Redesigning a minibinder against a type III pantothenate kinase

The target, a type III pantothenate kinase from Aquificaceae: MRFLTVDVGNSSVDIALWEGKKVKDFLKLSHEEFLKEEFPKLKALGISVKQSFSEKVRGKIPKIKFLKKENFPIQVDYKTPETLGTDRVALAYSAKKFYGKNVVVISAGTALVIDLVLEGKFKGGFITLGLGKKLKILSDLAEGIPEFFPEEVEIFLGRSTRECVLGGAYRESTEFIKSTLKLWRKVFKRKFKVVITGGEGKYFSKFGIYDPLLVHRGMRNLLYLYHRI

The starting binder, 82 residues long: MVERFSKRRKALFQNKNFRDELQEVVEKFKENGNFGVFDEDGDGDLDDEEKLEFFSQLFSVLIKKFNVDSAELYILLLEYLS

A model of the two together, with the target as the first chain:
Amino acid sequence: MRFLTVDVGNSSVDIALWEGKKVKDFLKLSHEEFLKEEFPKLKALGISVKQSFSEKVRGKIPKIKFLKKENFPIQVDYKTPETLGTDRVALAYSAKKFYGKNVVVISAGTALVIDLVLEGKFKGGFITLGLGKKLKILSDLAEGIPEFFPEEVEIFLGRSTRECVLGGAYRESTEFIKSTLKLWRKVFKRKFKVVITGGEGKYFSKFGIYDPLLVHRGMRNLLYLYHRI
Amino acid sequence: MVERFSKRRKALFQNKNFRDELQEVVEKFKENGNFGVFDEDGDGDLDDEEKLEFFSQLFSVLIKKFNVDSAELYILLLEYLS
């Protein structure tokens, strides 16, 4: 059976085409590109963090049904569950499903998010700026800094503007991840499997298992909910 | 949607240099890892720690070697190993 999984983000729409359990195709489109694209008339499951765009998605993929946070079979232990993004719940469920009940999820994109699943429950985590956004903001605010683009610049001392900016941004991100993993291992007294996803996830693959389709694999696993929602 | 991504992926996979380099890297990793068939049921479910580690290391090398979208490369690798 062919169907779609759709991830509606703030700046892009990601679409996976499935045939049974096999992923057959994948698109990452800007919102503008999405509106120009044509899609097969298939059943679809989606998540959206941009509700204002969800109706336009329904216009292009009329059989889409959007999953809500409560549709994901994962318990949430969080002070403000009502403000928790559906994307974070979806990623946590997916990581739990495929990688175990004790897992850290690193989602690297516009934001760099590190979240904890402990004993199968979402516990929270941290959110900061992604690599691309850090570099863009620096170039916008500092006249003498050109716009650089993400890359793995792992050096102990920057000796040019390029090395200082790229090395600093990368070091900030990797030390954030490294120290957080150390902290949680100490506080919770256990080792966690680490799963990395998102468009910038390739820059952090050294920290664990890089699964660029994580949320789509999770949504695929929830296809049985299509007629109940 | 489907035809654009599939055409690009097919064109890339038909590139002799790309295929030769991919095969060389995969064969080197198989020799070092003593690994069986990857993704045995074809759903991308990597439930064995040794298979997950092999896939993660191989994927990291390939990402750096080829200037290709990470999700595209992931799908290509799953198809290649199936």
């Amino acid at each position: 059976m062919r169907f779609l999984t759709v991830d509606v983000g703030n700046s892009s729409v990601d679409i996976a085409l499935w045939e049974g359990k096999k992923v057959k195709d994948f698109l990452k489109l800007s919102h503008e590109e999405f509106l120009k694209e044509e899609f097969p008339k298939l059943k679809a499951l989606g998540i959206s963090v941009k509700q204002s765009f969800s109706e336009k998605v329904r216009g292009k993929i009329p059989k889409i049904k959007f999953l809500k946070k409560e549709n994901f079979p994962i318990q949430v232990d969080y002070k403000t569950p009502e403000t928790l993004g559906t994307d974070r719940v979806a990623l946590a469920y997916s990581a739990k499903k495929f990688y175990g009940k004790n897992v850290v999820v690193i989602s690297a994109g516009t934001a760099l998010v590190i979240d904890l699943v402990l004993e199968g429950k979402f516990k929270g985590g941290f959110i900061t700026l992604g690599l691309g956004k850090k570099l863009k903001i620096l170039s916008d605010l500092a006249e003498g800094i050109p716009e650089f683009f993400p890359e793995e610049v792992e050096i102990f001392l920057g000796r040019s503007t390029r090395e200082c900016v790229l090395g600093g941004a990368y070091r900030e991100s990797t030390e954030f991840i490294k120290s957080t993993l150390k902290l949680w291992r100490k506080v919770f007294k256990r080792k966690f499997k680490v799963v990395i996803t998102g468009g910038e996830g390739k820059y952090f693959s050294k920290f664990g298992i890089y699964d660029p389709l994580l949320v789509h694999r999770g949504m695929r696993n929830l296809l049985y909910l299509y007629h109940r929602i | 949607m489907v035809e654009r991504f599939s055409k690009r992926r097919k064109a890339l996979f038909q590139n002799k240099n790309f295929r030769d380099e991919l095969q060389e890297v995969v064969e080197k990793f198989k020799e070092n890892g003593n690994f069986g068939v990857f993704d045995e049921d074809g759903d991308g479910d990597l439930d064995d720690e040794e298979k997950l580690e092999f896939f993660s290391q191989l994927f990291s090398v390939l990402i750096k070697k080829f200037n290709v979208d990470s999700a595209e490369l992931y799908i290509l690798l799953l198809e290649y190993l199936s």

The binder's N-terminus lay against target strands bearing Leu17, Asp25, Phe26 and Leu27. Its third and fourth helices covered the target's loop from Gly208 to Leu213, and an acidic binder loop sat near the target's Lys21 and Arg217. All structures and binding effects here, however plausible, were computed rather than measured.

With M1R + V2Y + F5E + G42D, the binder was predicted to rank below the starting design. The variant could not be placed reliably. Binder Met1 had rested among the target's Ile15, Leu17, Leu27 and Phe39, and Phe5 against Asp25 and Phe26, so charges probably suited both spots poorly.

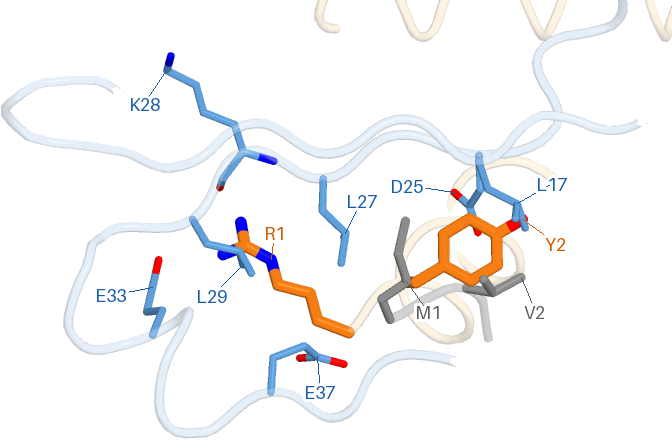
M1R and V2Y laid onto the earlier pose near target Leu17, Asp25 and Leu27, with old side chains gray, new ones orange and target residues blue. In every panel, a dashed line is a polar contact in that particular model; the text counts only contacts that most of the models share.

With F5V + D43S + L46I + S70Y in place, the binder appeared to underperform the start in prediction, and its pose was uncertain. Valine may have fallen short of the target's Phe26, or tyrosine may have crowded its Tyr210.

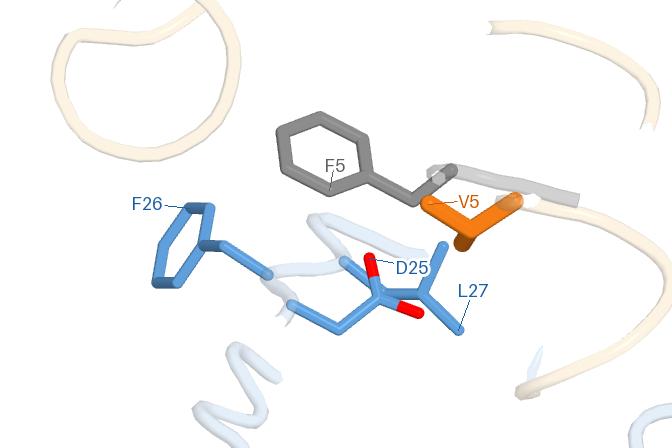
F5V beside target Asp25, Phe26 and Leu27.

L52Y + K64Y + S70I + Y74M weakened predicted binding. No dependable pose emerged, but the edits removed both binder Lys64, which had paired with target Glu152, and the Tyr74 ring that had lain on target Pro212 and Leu213.

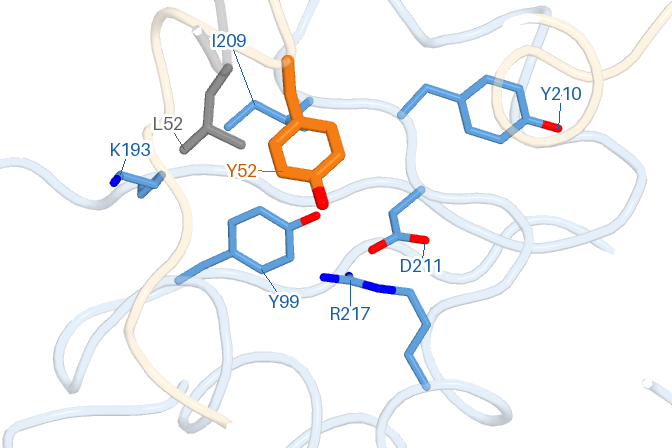
L52Y laid onto the earlier pose near target Tyr99 and Ile209.

With F5H + S56M + F59L + I75D, the binder likely ranked below the start, again without a settled pose. Methionine could not replace the hydrogen bond from binder Ser56 to the backbone of target Gly208, and Asp75 brought charge where isoleucine had met target Val23 and Leu213. Either might have hurt.

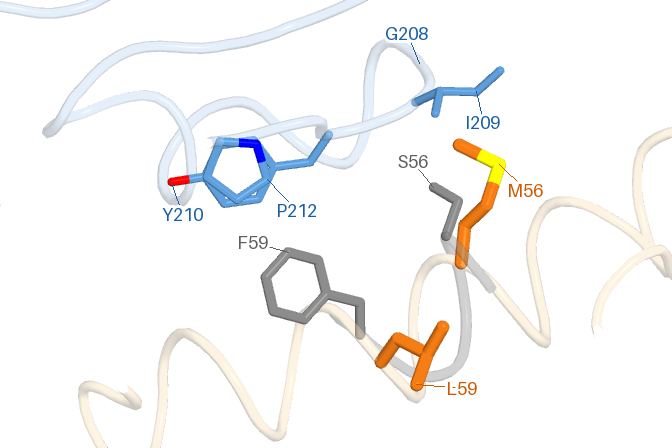
S56M and F59L laid onto the earlier pose along target Gly208 to Pro212.

With R4K + D45E in place, the binder was expected to underperform the start, and its position was unresolved. Both edits kept their charge. Lysine may have reproduced binder Arg4's salt bridge to target Glu37 poorly, but the contacts offered no firm explanation.

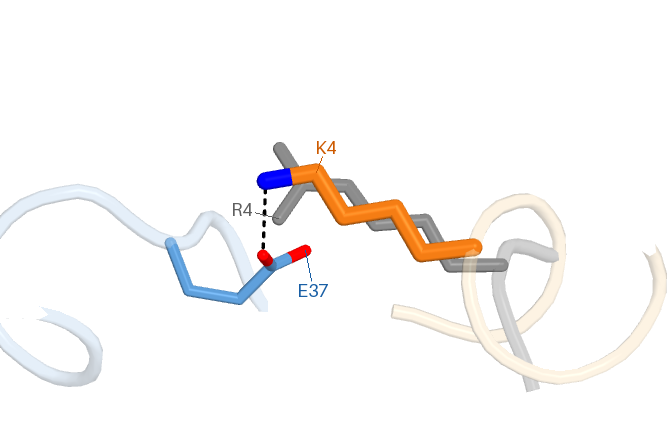
R4K beside target Glu37.

M1H + S56L + I63D + K64S weakened modelled binding and left no trustworthy pose. Besides replacing binder Met1 and Ser56, it gave up the salt bridge to target Glu152 and put a charge where Ile63 had leaned on target Lys202 and Tyr210.

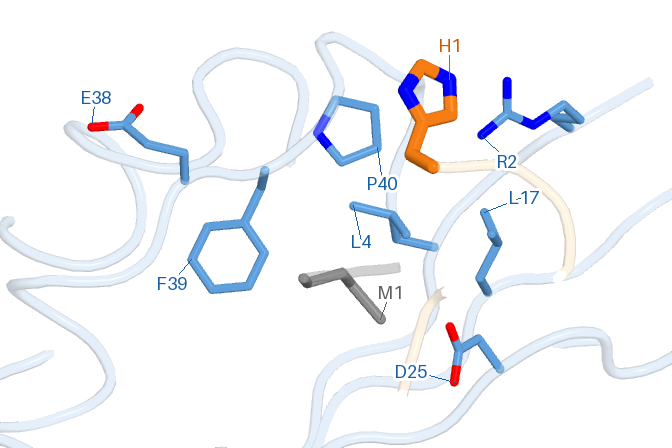
M1H laid onto the earlier pose near target Leu17, Glu38 and Phe39.

With V2L + F5L + L52M + F59L, the binder was predicted to rank far above the start, and this became the best design so far. Binder Val2 had only grazed target Asp25, whereas the longer leucine also reached Leu17 and Leu27. Met52 kept target Tyr99 and traded Ile209 for Asp211 and Arg217, while Leu5 and Leu59 retained contact with target Phe26 and Tyr210, respectively. The binder's acidic loop gained salt bridges to target Lys21, although Met1 lost some contacts. No single edit could take the credit.

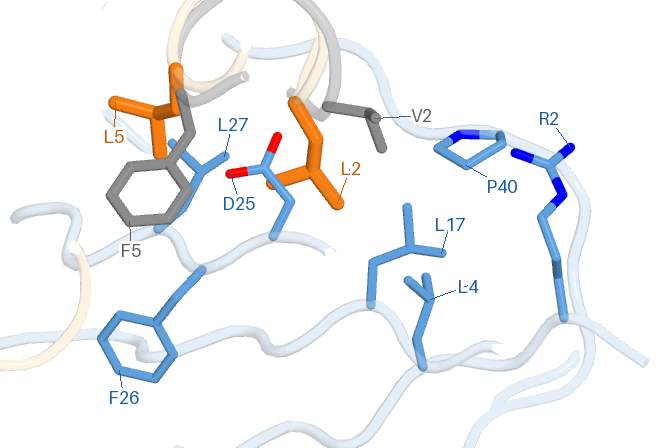
V2L and F5L near target Leu17, Asp25, Phe26 and Leu27.

With L2E + G44A in place, the binder appeared to outbind the best design so far in prediction, and both edits were carried forward. Binder Glu2 still touched target Leu17 and added a salt bridge to target Arg2, while binder Met1 regained its lost contacts. Binder residue 44 made no steady contact before or after, so the new charge pair was the likelier cause.

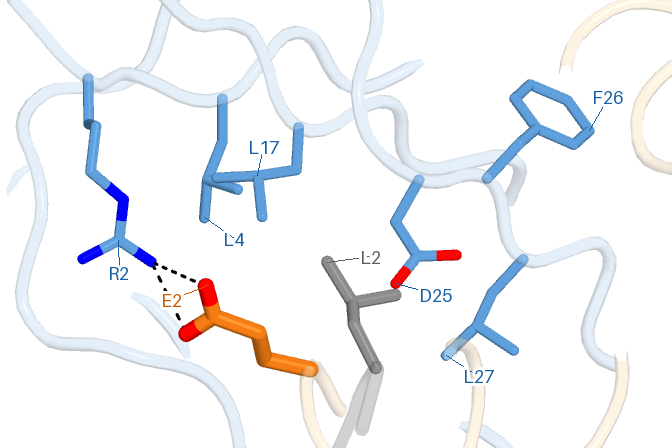
L2E near target Arg2, Leu17 and Asp25.

D45Y + D47E greatly weakened predicted binding. Binder Asp47 had formed salt bridges with target Lys21, Arg217 and Arg220, whereas glutamate kept only the contact with target Phe98. Tyr45 lost a faint touch on target Lys21. This basic cluster seemed to need a precisely placed carboxylate, which one extra methylene may have displaced.

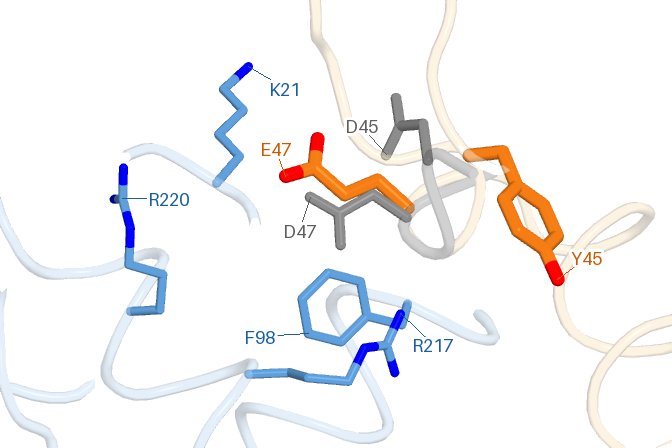
D47E and D45Y near target Lys21, Phe98, Arg217 and Arg220.

With M1W + R8F + S56M + N67W, the binder likely ranked far below the best design so far and could not be located with confidence. Binder residues 8 and 67 had lacked steady contacts, so suspicion fell on the bulky Trp1 and on losing Ser56, by then hydrogen-bonded to the backbone of target Tyr210.

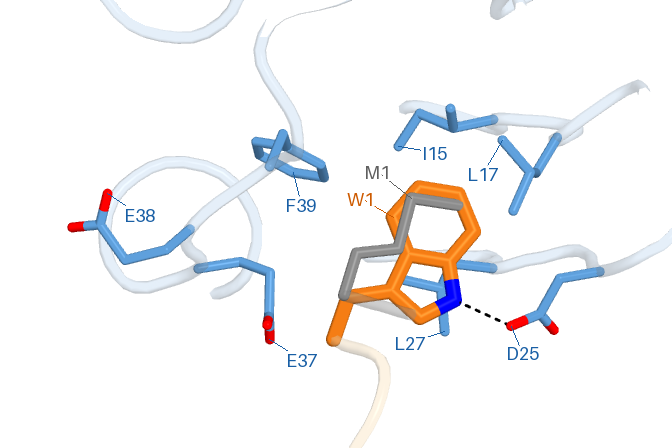
M1W near target Ile15, Leu27 and Phe39.

With I63Y + S70W in place, the binder was expected to fall far short of the best design so far. Binder Tyr63 still met target Lys202, but Trp70 exchanged serine's hydrogen bond to target Tyr210 for contact with Pro212. Binder Glu53 lost its salt bridge to target Lys193 as Asp43 gained one to target Lys22, suggesting that the large rings had shifted the binder.

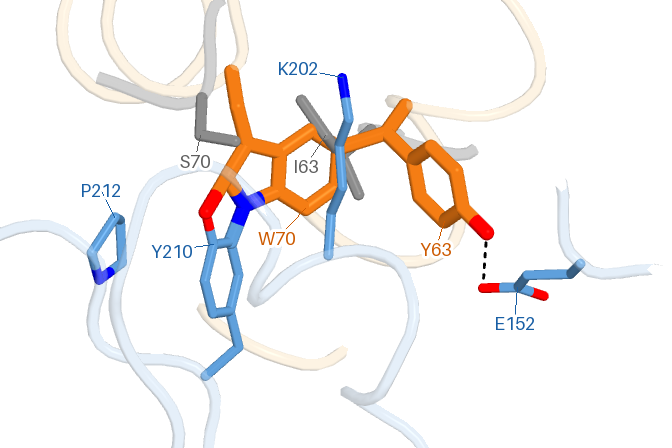
S70W and I63Y near target Lys202, Tyr210 and Pro212.

R8F + L46Y + S56N + E79D sharply weakened modelled binding, leaving the pose in doubt. Asparagine, though polar, may not have fitted where binder Ser56 met the target's backbone. Tyr46 might also have disturbed the binder loop's backbone hydrogen bond to target Arg217.

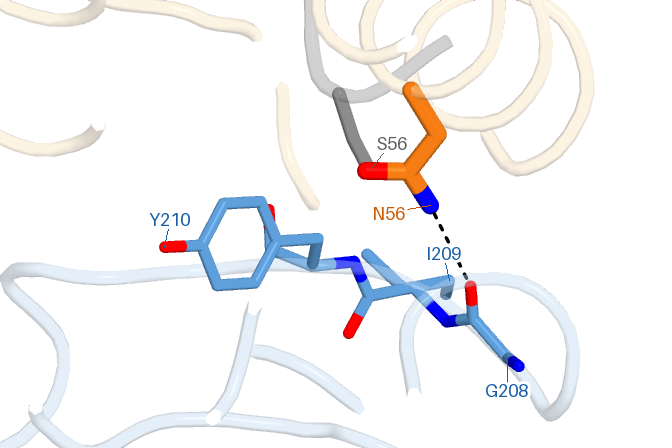
S56N beside target Gly208, Ile209 and Tyr210.

With S56V + I75S, the binder was predicted to rank far below the best design so far, with no reliable placement. Val56 lacked the hydroxyl for bonding to the target's backbone, and Ser75 offered little to cover target Val23 through Phe26, where isoleucine had lain.

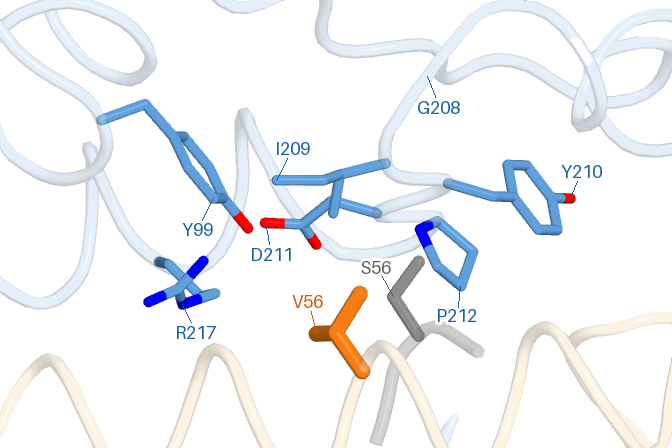
S56V near target Ile209 and Tyr210.

With Y74G + I75M in place, the modelled binder appeared to underperform the best design so far by a wide margin, and its pose was unclear. Glycine removed the ring that had spanned target Val23, Pro212 and Leu213, and may also have loosened the binder's fourth helix.

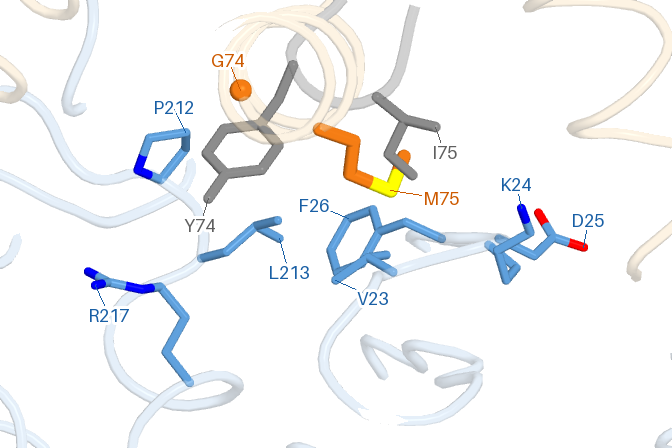
I75M and Y74G near target Val23, Phe26, Pro212 and Leu213.

M1I + E49K weakened predicted binding. Binder Ile1 touched target Leu27 and Glu37 but lost methionine's reach to Ile15 and Phe39, along with its backbone hydrogen bonds. Binder Glu49 had paired with target Lys193, and lysine put a like charge there instead. Both changes plausibly contributed.

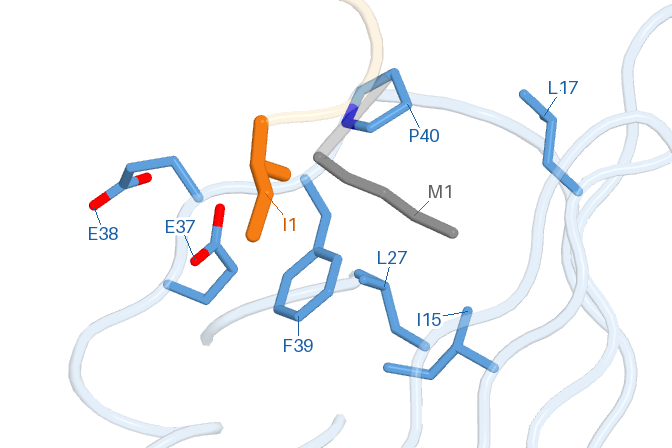
M1I near target Ile15, Leu27, Glu37 and Phe39.

With D47E + S56V + D69R + A71G, the binder likely ranked far below the best design so far and found no convincing pose. Binder Asp47's salt bridges and Ser56's hydrogen bond were both at stake again, though neither edit was tested alone.

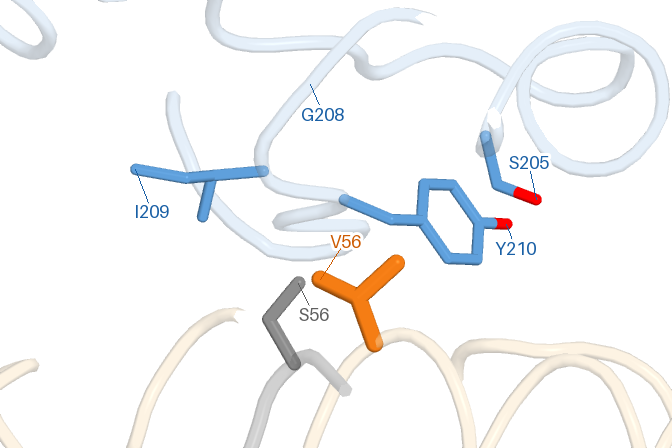
S56V near target Ser205, Gly208, Ile209 and Tyr210.

With L5F + S6E + A71G + I75V in place, the binder was predicted to outbind the best design so far, and it took over that role. Binder Phe5 met target Asp25 and Phe26, where leucine had lately touched Asp25 and Leu27. Gly71 only brushed target Phe26, Val75 let go of it while keeping Val23 through Asp25, and Glu6 made no steady contact. Binder Met1 and Arg4 gained contacts, while Arg9 and Glu53 lost polar ones. The smaller side chains may have made room for the returning ring.

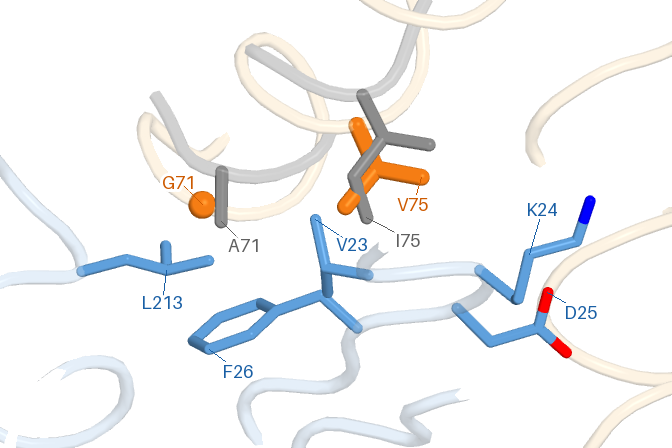
I75V and A71G near target Val23, Phe26 and Leu213.

D20K + I63G greatly weakened modelled binding. Binder residue 20 stayed clear of the target, and Gly63 replaced side-chain contact with target Lys202 by a backbone hydrogen bond. Despite some new contacts elsewhere, binder Asp47 lost its bridges to target Lys21 and Arg220, and Arg4 its bridge to target Glu33. Losing the isoleucine may have let the binder tilt.

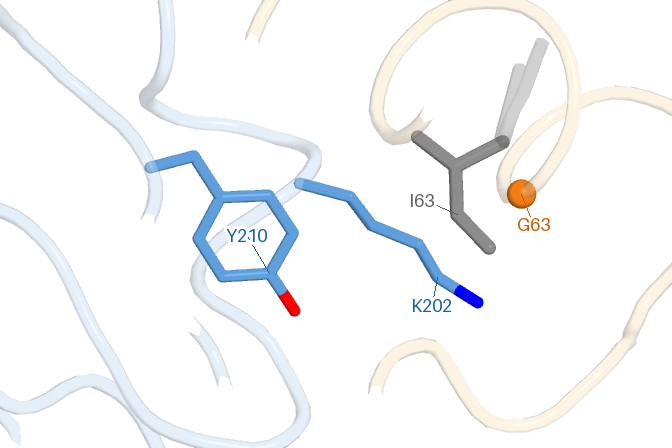
I63G beside target Lys202 and Tyr210.

The best design overall carried V2E + S6E + G44A + L52M + F59L + A71G + I75V relative to the start. It was predicted to bind far better, with a confidently modelled interface.

Its sequence: MEERFEKRRKALFQNKNFRDELQEVVEKFKENGNFGVFDEDGDADLDDEEKMEFFSQLLSVLIKKFNVDSGELYVLLLEYLS

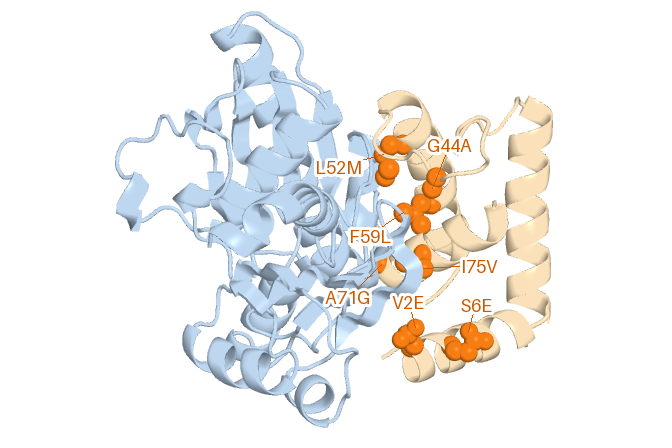
The final complex, with the target pale blue, the binder pale orange and side chains that differ from the start as orange spheres.

The predictions favored nonpolar cover on the target's strands and its Tyr210 loop, framed by matched charges, although edits always came in groups and individual preferences remained inferences. On the strands, that meant a flexible methionine at binder position 1, phenylalanine or leucine at 5, and valine or isoleucine at 75. Around the loop, it meant methionine at 52, leucine at 59, isoleucine at 63, tyrosine at 74, and small serines at 56 and 70. The favored charges were binder Glu2 facing target Arg2, Arg4 facing target Glu33 and Glu37, Glu49 facing target Lys193, Lys64 facing target Glu152, and the short Asp47 among target Lys21, Arg217 and Arg220. The predictions argued against replacing binder Met1 or Ser56, lengthening Asp47, reversing the charge at 49, adding bulk at 70, making 75 polar, or stripping the side chain from 63 or 74.